Redesigning a minibinder for a phage DNA packaging protein

The target is a phage DNA packaging protein from Peptoniphilaceae, or possibly one domain of it: MTLEEVKNYLRVTYDDDDGYLTNLMQVAEDYLVAGVTDYLKKKENDHFKARAEIVKLVIIQNLYDERYMMGQALEMNYIVRSMITQLEYGDVNV

The starting design is a 64-residue minibinder: SDYTAKQIKYALKLLAGIMKDKIKMIKKKGKKDGDEEEADKEIKKVIKKHAKAAKKITKRLLNN

In silico complex, binder last:
Amino acid sequence: MTLEEVKNYLRVTYDDDDGYLTNLMQVAEDYLVAGVTDYLKKKENDHFKARAEIVKLVIIQNLYDERYMMGQALEMNYIVRSMITQLEYGDVNV
Amino acid sequence: SDYTAKQIKYALKLLAGIMKDKIKMIKKKGKKDGDEEEADKEIKKVIKKHAKAAKKITKRLLNN
């Protein structure tokens, strides 16, 4: 996952938040390390890694939008929690 | 600043929710498999990992 990919996902065209977004990328990784059993080993599988990157993008968007929107947290919190649960238990080998 | 503190609170609330969901699933599996002692060990690991994550996330958001 690159900063450019994150900026494209969020449709951010200016550089003012590059440092903040870089921090959020690391925060999203920290969530998955804590929330997914054996995450670092599971990341060796390309299918799992691709799904994990989508979940990280949603986490980054959630935290980025919360900075500007302040108060939409409850429903988005539950969505992210559901996605992390599905990432751990919904993995299907292809 | 005020919004930085609110964002950290939100981020830690999300982390706590993730921990709660994971503990619930571990307890459910331990009860179903009849191995509650192993479930308790796994829960302790989850709490420790979330404590580490809470410190990292707080530090990263403060350095914003």

The site is mostly helical. The binder's first helix runs past target Asn62, Leu63 and Glu66, over Tyr31, and on toward Arg81, Ile84 and Glu88. Its second helix follows the target from Asn23 to Ala34. All structures and outcomes here come from computation, not from an assay.

Each trial makes substitutions in the working design, the best binder so far, and is judged against it.

Owing to His50 to Phe and Lys56 to Leu, the complex is predicted to strengthen in the first trial. Phe50 keeps the histidine's contact with target Ala34 and also reaches Gly35, while Leu56 rests against target Asp30 as the lysine did. A nonpolar ring plausibly suits those small target residues, though either substitution could be responsible. Both enter the working design.

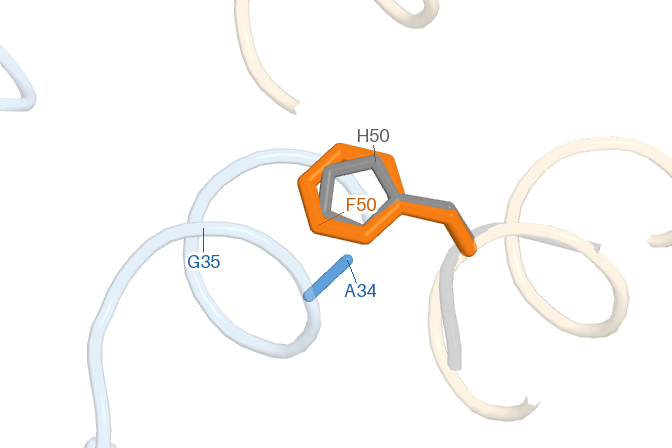
His50 to Phe beside target Ala34 and Gly35, with the old side chain gray, the new one orange and target residues blue. Throughout, dashed lines are the polar contacts of just the one model drawn; some don't hold up in repeat predictions, and the text doesn't count them.

Next come Lys6 to Ile and Asn63 to Gln: predicted binding holds about steady. Lys6 only grazes target Met70, and Ile6 finds no lasting partner. Either amide at binder position 63 just brushes target Asn23. Little is lost or gained, and the working design stays as it is.

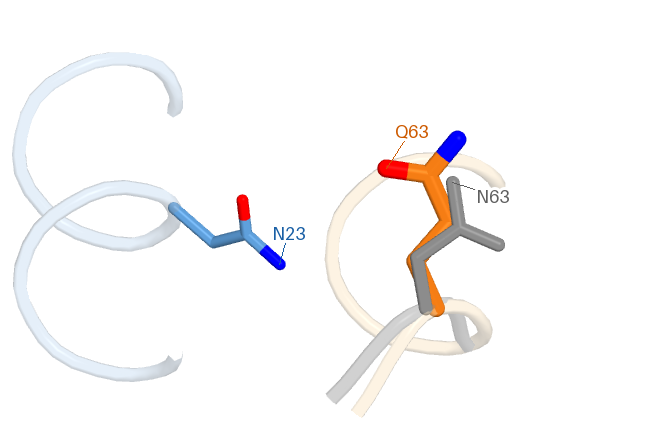
Asn63 to Gln beside target Asn23.

After Asp21 to Gln and Arg60 to Gln, the binder is expected to lose affinity. Asp21 pairs with target Arg81 and Arg60 with target Asp30, and neutral glutamine keeps neither salt bridge. Binder Leu14 and Gly17 also lose hold of target Arg81. Charge pairing seems to matter at one or both sites, and the substitutions are dropped.

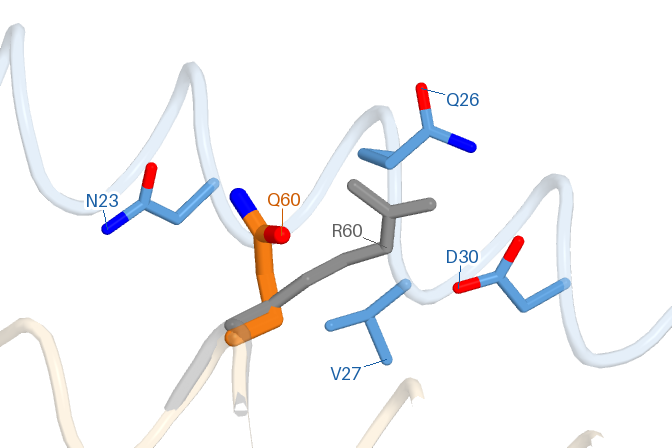
Arg60 to Gln with target Asn23, Gln26, Val27 and Asp30.

What Leu12 to Phe and Leu14 to Pro produce is weaker predicted binding. Binder position 12 hardly meets the target either way. Leu14, however, nestles among target Tyr31, Asn77, Val80 and Arg81, and proline reaches only the first two. Proline also lacks the backbone hydrogen that a helix uses for bonding, making it the likelier cause. Neither is kept.

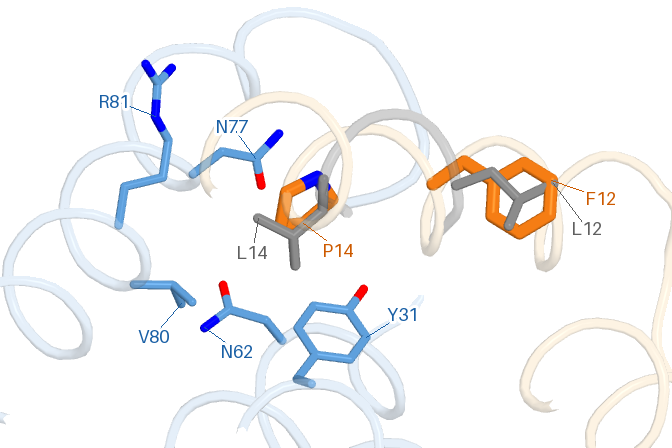
Leu14 to Pro and Leu12 to Phe near target Tyr31, Asn77, Val80 and Arg81.

In the variant with Tyr3 to Glu and Lys6 to Arg, modelled recognition of the target improves. Where lysine had only a glancing contact, Arg6 forms a salt bridge with target Glu66 and hydrogen bonds to the backbone of Glu66 and Arg67. Glu3 skims target Arg67, replacing a tyrosine with no stable contact. Arginine's broad, bond-donating tip probably contributes more, though it is not tested alone. Both are carried forward.

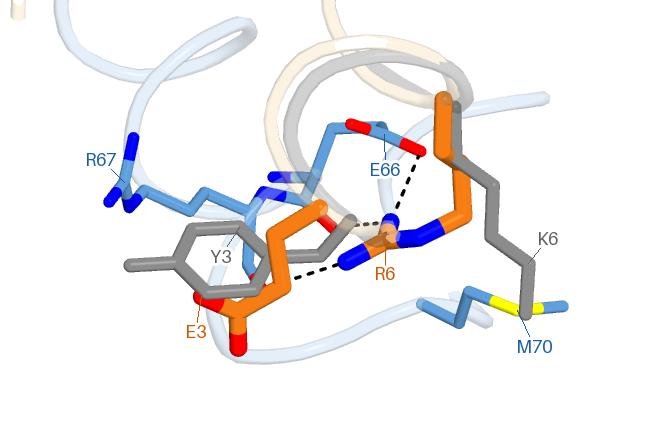
Lys6 to Arg and Tyr3 to Glu with target Glu66, Arg67 and Met70.

With Gly17 to Thr and Ile18 to Glu, the modelled complex weakens sharply. Ile18 lies against target Tyr31 and Ile84, whereas Glu18 keeps only Ile84 and brings a charge to a greasy patch, which is probably costly. Thr17 touches target Arg81 but lacks glycine's backbone hydrogen bond to it, and binder Leu14 loses some packing. Both are discarded.

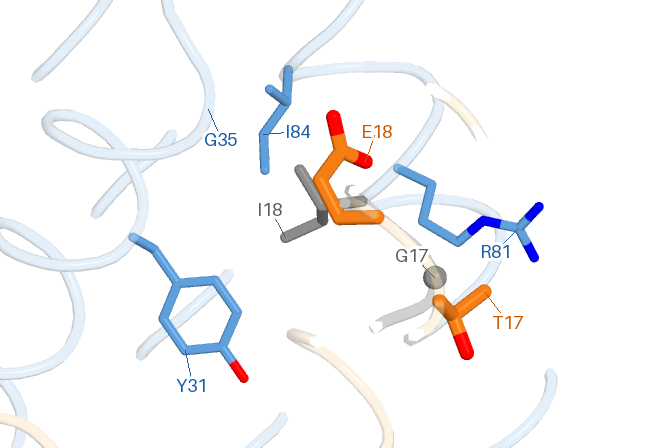
Ile18 to Glu and Gly17 to Thr near target Tyr31, Arg81 and Ile84.

Tyr10 to Arg and Arg60 to Met follow: predicted binding deteriorates greatly. Arg10 gains a salt bridge to target Glu66 but gives up the tyrosine's packing against target Asn62, Leu63 and Ala73. Binder Arg6 loses its bonds to the target backbone, and Met60 cannot pair with target Asp30. The new charge pair apparently cannot repay these losses, and the working design stands.

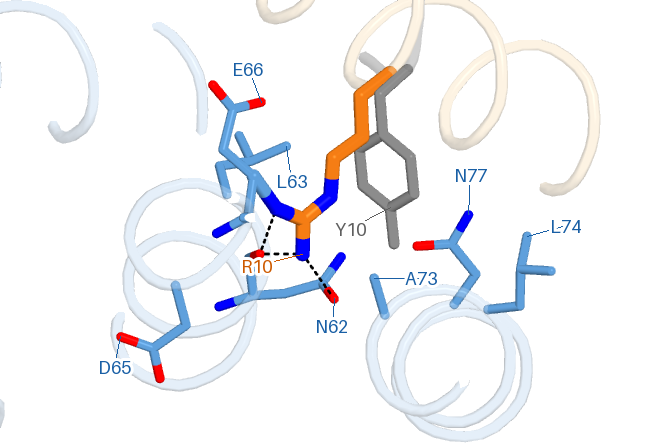
Tyr10 to Arg among target Asn62, Leu63, Glu66 and Ala73.

After Met25 to Gln and Asn64 to Phe, computed affinity is about the same. Gln25 loses the methionine's contact with target Tyr89, while Phe64 adds target Gly19 and Asn23 to the existing Tyr20 contact. The effects may cancel, or both may be small. Neither substitution is adopted.

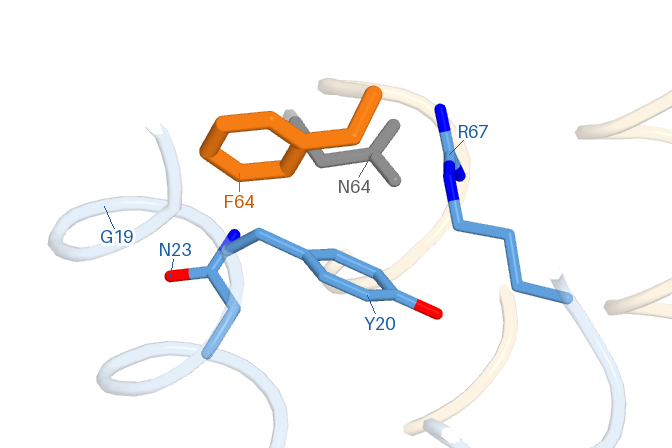
Asn64 to Phe beside target Gly19, Tyr20 and Asn23.

What Leu15 to Tyr, Lys22 to Ser and Phe50 to Met yield is far weaker predicted binding. In the working design, Leu15 touches target Tyr31, Lys22 bonds to target Thr37 and Glu88, and Phe50 covers target Ala34 and Gly35. The variant cannot be placed reliably on the target, so there are no new contacts to explain the loss. It is set aside.

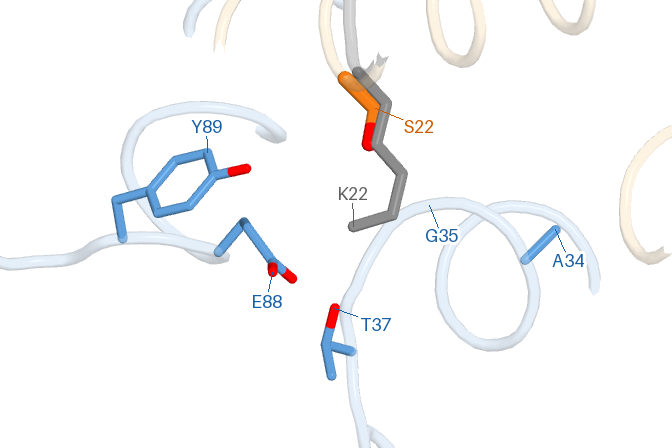
Lys22 to Ser with target Gly35, Thr37 and Glu88.

In the variant with Arg6 to His, Leu12 to Val and Lys22 to Ser, predicted recognition is much poorer. His6 still hydrogen bonds to target Glu66, but without arginine's salt bridge or backbone bonds. Ser22 loses the lysine's links to target Gly35, Thr37 and Glu88, while Val12 is peripheral. Long, positive side chains seem useful at binder positions 6 and 22, and the working design is unchanged.

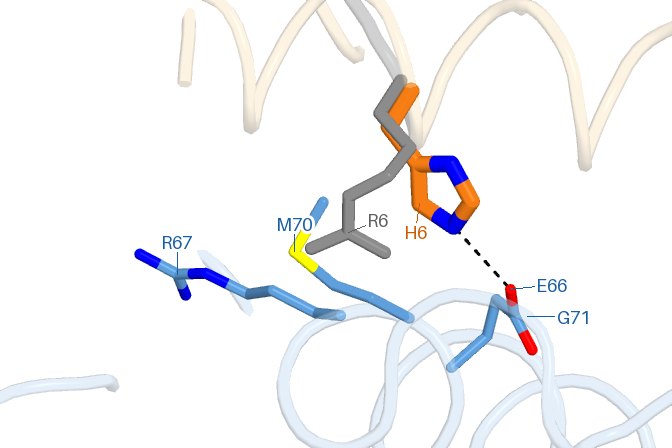
Arg6 to His near target Glu66, Arg67 and Met70.

Owing to Leu56 to Lys, Ile57 to Asn and Asn63 to Ser, the complex is predicted to weaken greatly. Ile57 spans target Val27, Asp30 and Tyr31; Asn57 loses Asp30 and sets a polar amide against the other two, probably a poor match. Lys56 still meets target Asp30, and Ser63 gains a hydrogen bond to target Asn23. None is retained.

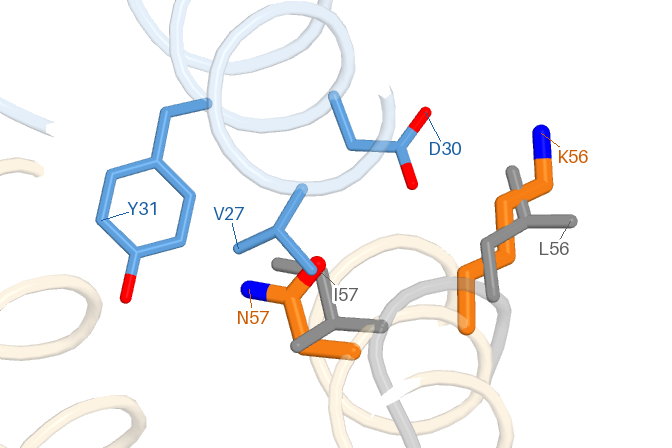
Ile57 to Asn and Leu56 to Lys with target Val27, Asp30 and Tyr31.

Then come Ala11 to Phe, Leu12 to Ile and Gly17 to Glu: computed binding deteriorates. Phe11 adds packing against target Leu24, Val27 and Leu63, and Ile12 stays off the interface. Glu17 trades glycine's backbone bond to target Arg81 for a bond to Asn77, while binder Arg6 and Gln7 each lose a bond to the target backbone. The added bulk may nudge the helix out of place. All three are dropped.

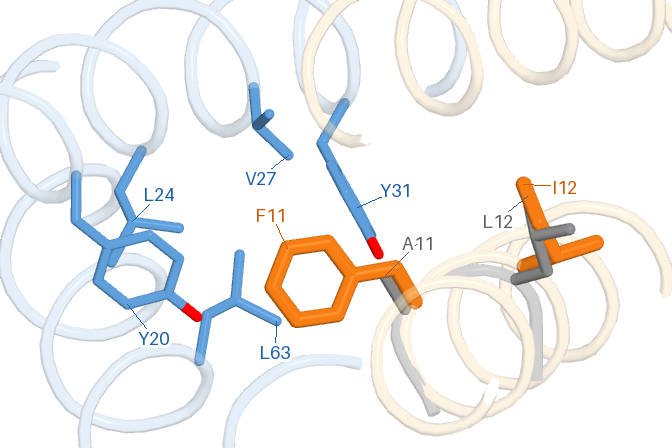
Ala11 to Phe and Leu12 to Ile near target Leu24, Val27, Tyr31 and Leu63.

After Leu56 to His, Arg60 to Ser and Leu61 to Arg, the binder shows a large loss in predicted affinity. Ser60 gives up the arginine's contacts with target Gln26, Val27 and Asp30. Arg61 takes over the salt bridge and His56 hydrogen bonds to the same aspartate, yet a charged residue now replaces leucine against target Val27. Where the charge comes from appears to matter, and the variant is rejected.

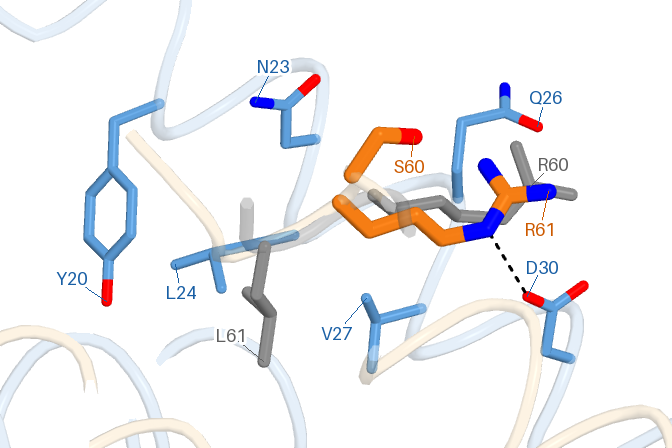
Leu61 to Arg and Arg60 to Ser with target Asn23, Gln26, Val27 and Asp30.

What Leu14 to Tyr and Lys22 to Tyr produce is much weaker modelled binding. No trustworthy bound arrangement emerges, so only the old contacts offer clues. Tyrosine may be too large for the leucine's place between target Tyr31 and Val80, and it cannot replace the lysine's salt bridge to target Glu88. Neither is kept.

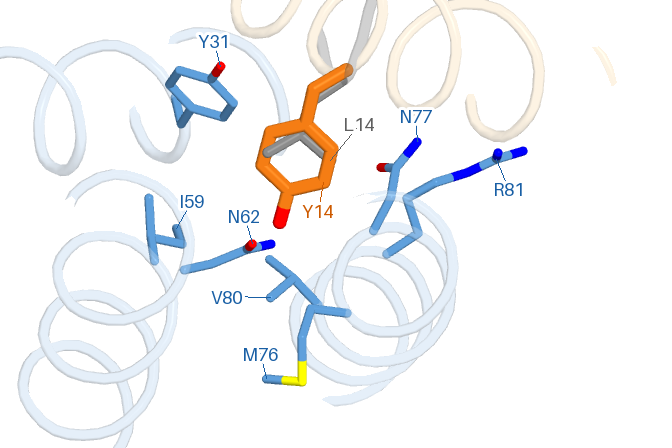
Leu14 to Tyr among target Tyr31, Asn77, Val80 and Arg81.

In the variant with Leu12 to Pro, Lys49 to Ala and Asn63 to Leu, computed recognition is far poorer. Ala49 loses the lysine's hydrogen bond to the backbone of target Val33, while binder position 63 remains marginal. Pro12 has no stable target contact but could distort the first helix, which would fit binder Leu14 parting from target Arg81. The working design stays.

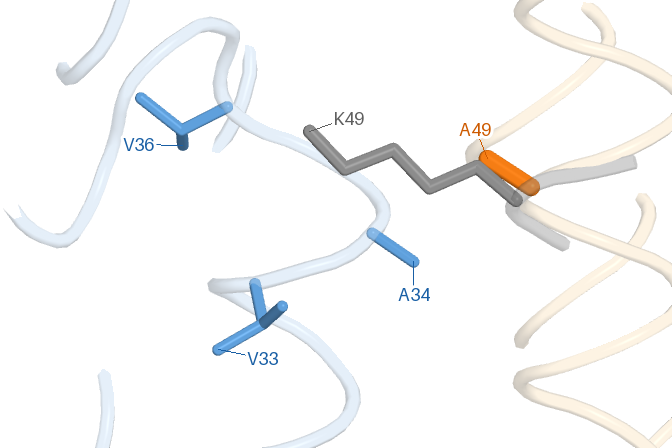
Lys49 to Ala beside target Val33, Ala34 and Val36.

With Gln7 to Leu, Met19 to Lys and Glu42 to Asp, the modelled complex strengthens. Gln7 hydrogen bonds to target Tyr20 and the backbone of Leu63; Leu7 gives up those bonds and packs against target Tyr20, Leu63 and Glu66. This patch may prefer a nonpolar partner. Binder positions 19 and 42 make no lasting target contact before or after, but could act indirectly. All three are carried forward.

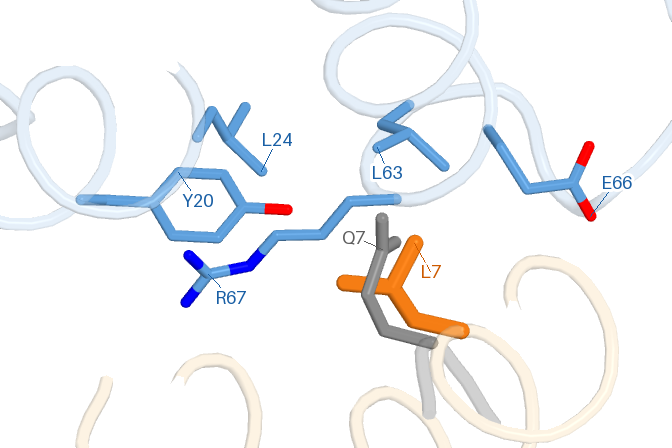
Gln7 to Leu with target Tyr20, Leu63 and Glu66.

After Ile18 to Gln, Ile57 to Leu and Asn64 to Phe, expected affinity falls steeply. Gln18 swaps packing against target Tyr31 for a bond to its backbone, Leu57 loses target Asp30, and binder Leu7 loses target Glu66. Phe64 makes the same contacts as in its earlier, neutral trial, so suspicion falls on replacing the isoleucines. None is adopted.

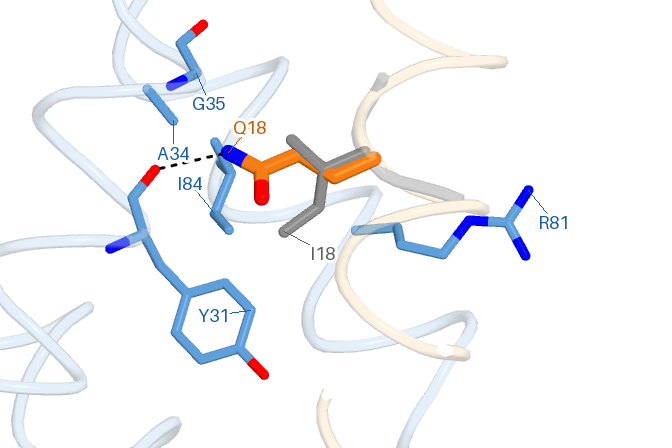
Ile18 to Gln near target Tyr31, Arg81 and Ile84.

The best design overall combines Tyr3 to Glu, Lys6 to Arg, Gln7 to Leu, Met19 to Lys, Glu42 to Asp, His50 to Phe and Lys56 to Leu. It is predicted to bind far better than the start, with a confidently modelled interface.

Its sequence is: SDETARLIKYALKLLAGIKKDKIKMIKKKGKKDGDEEEADKDIKKVIKKFAKAAKLITKRLLNN

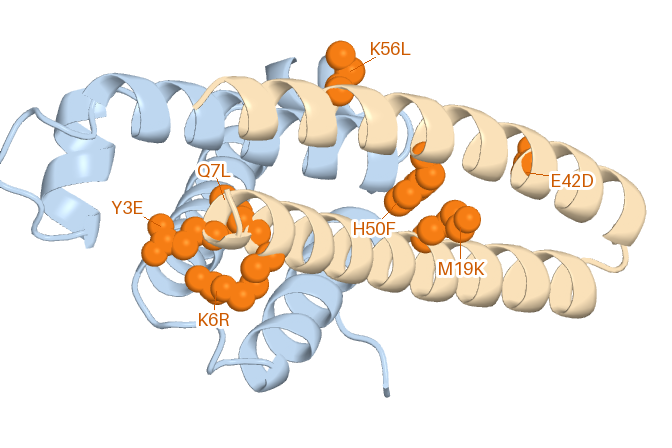
The final complex, with the target pale blue, the binder pale orange and side chains that differ from the start as orange spheres.

For this target, the predictions favor a nonpolar core of binder Leu14, Ile18 and Ile57 around target Tyr31. Beside it they favor leucine at binder position 7 and tyrosine at 10 against target Leu63, and phenylalanine at 50 over target Ala34 and Gly35. Matched charges surround this core: binder Arg6, Asp21, Lys22 and Arg60 pair with target Glu66, Arg81, Glu88 and Asp30, respectively.

Because substitutions come in groups, each position's role is an inference. With that caution, the predictions favor keeping binder positions 11 and 17 small, and avoiding proline in the first helix, polar residues in the core, and shorter or neutral replacements at the salt bridges.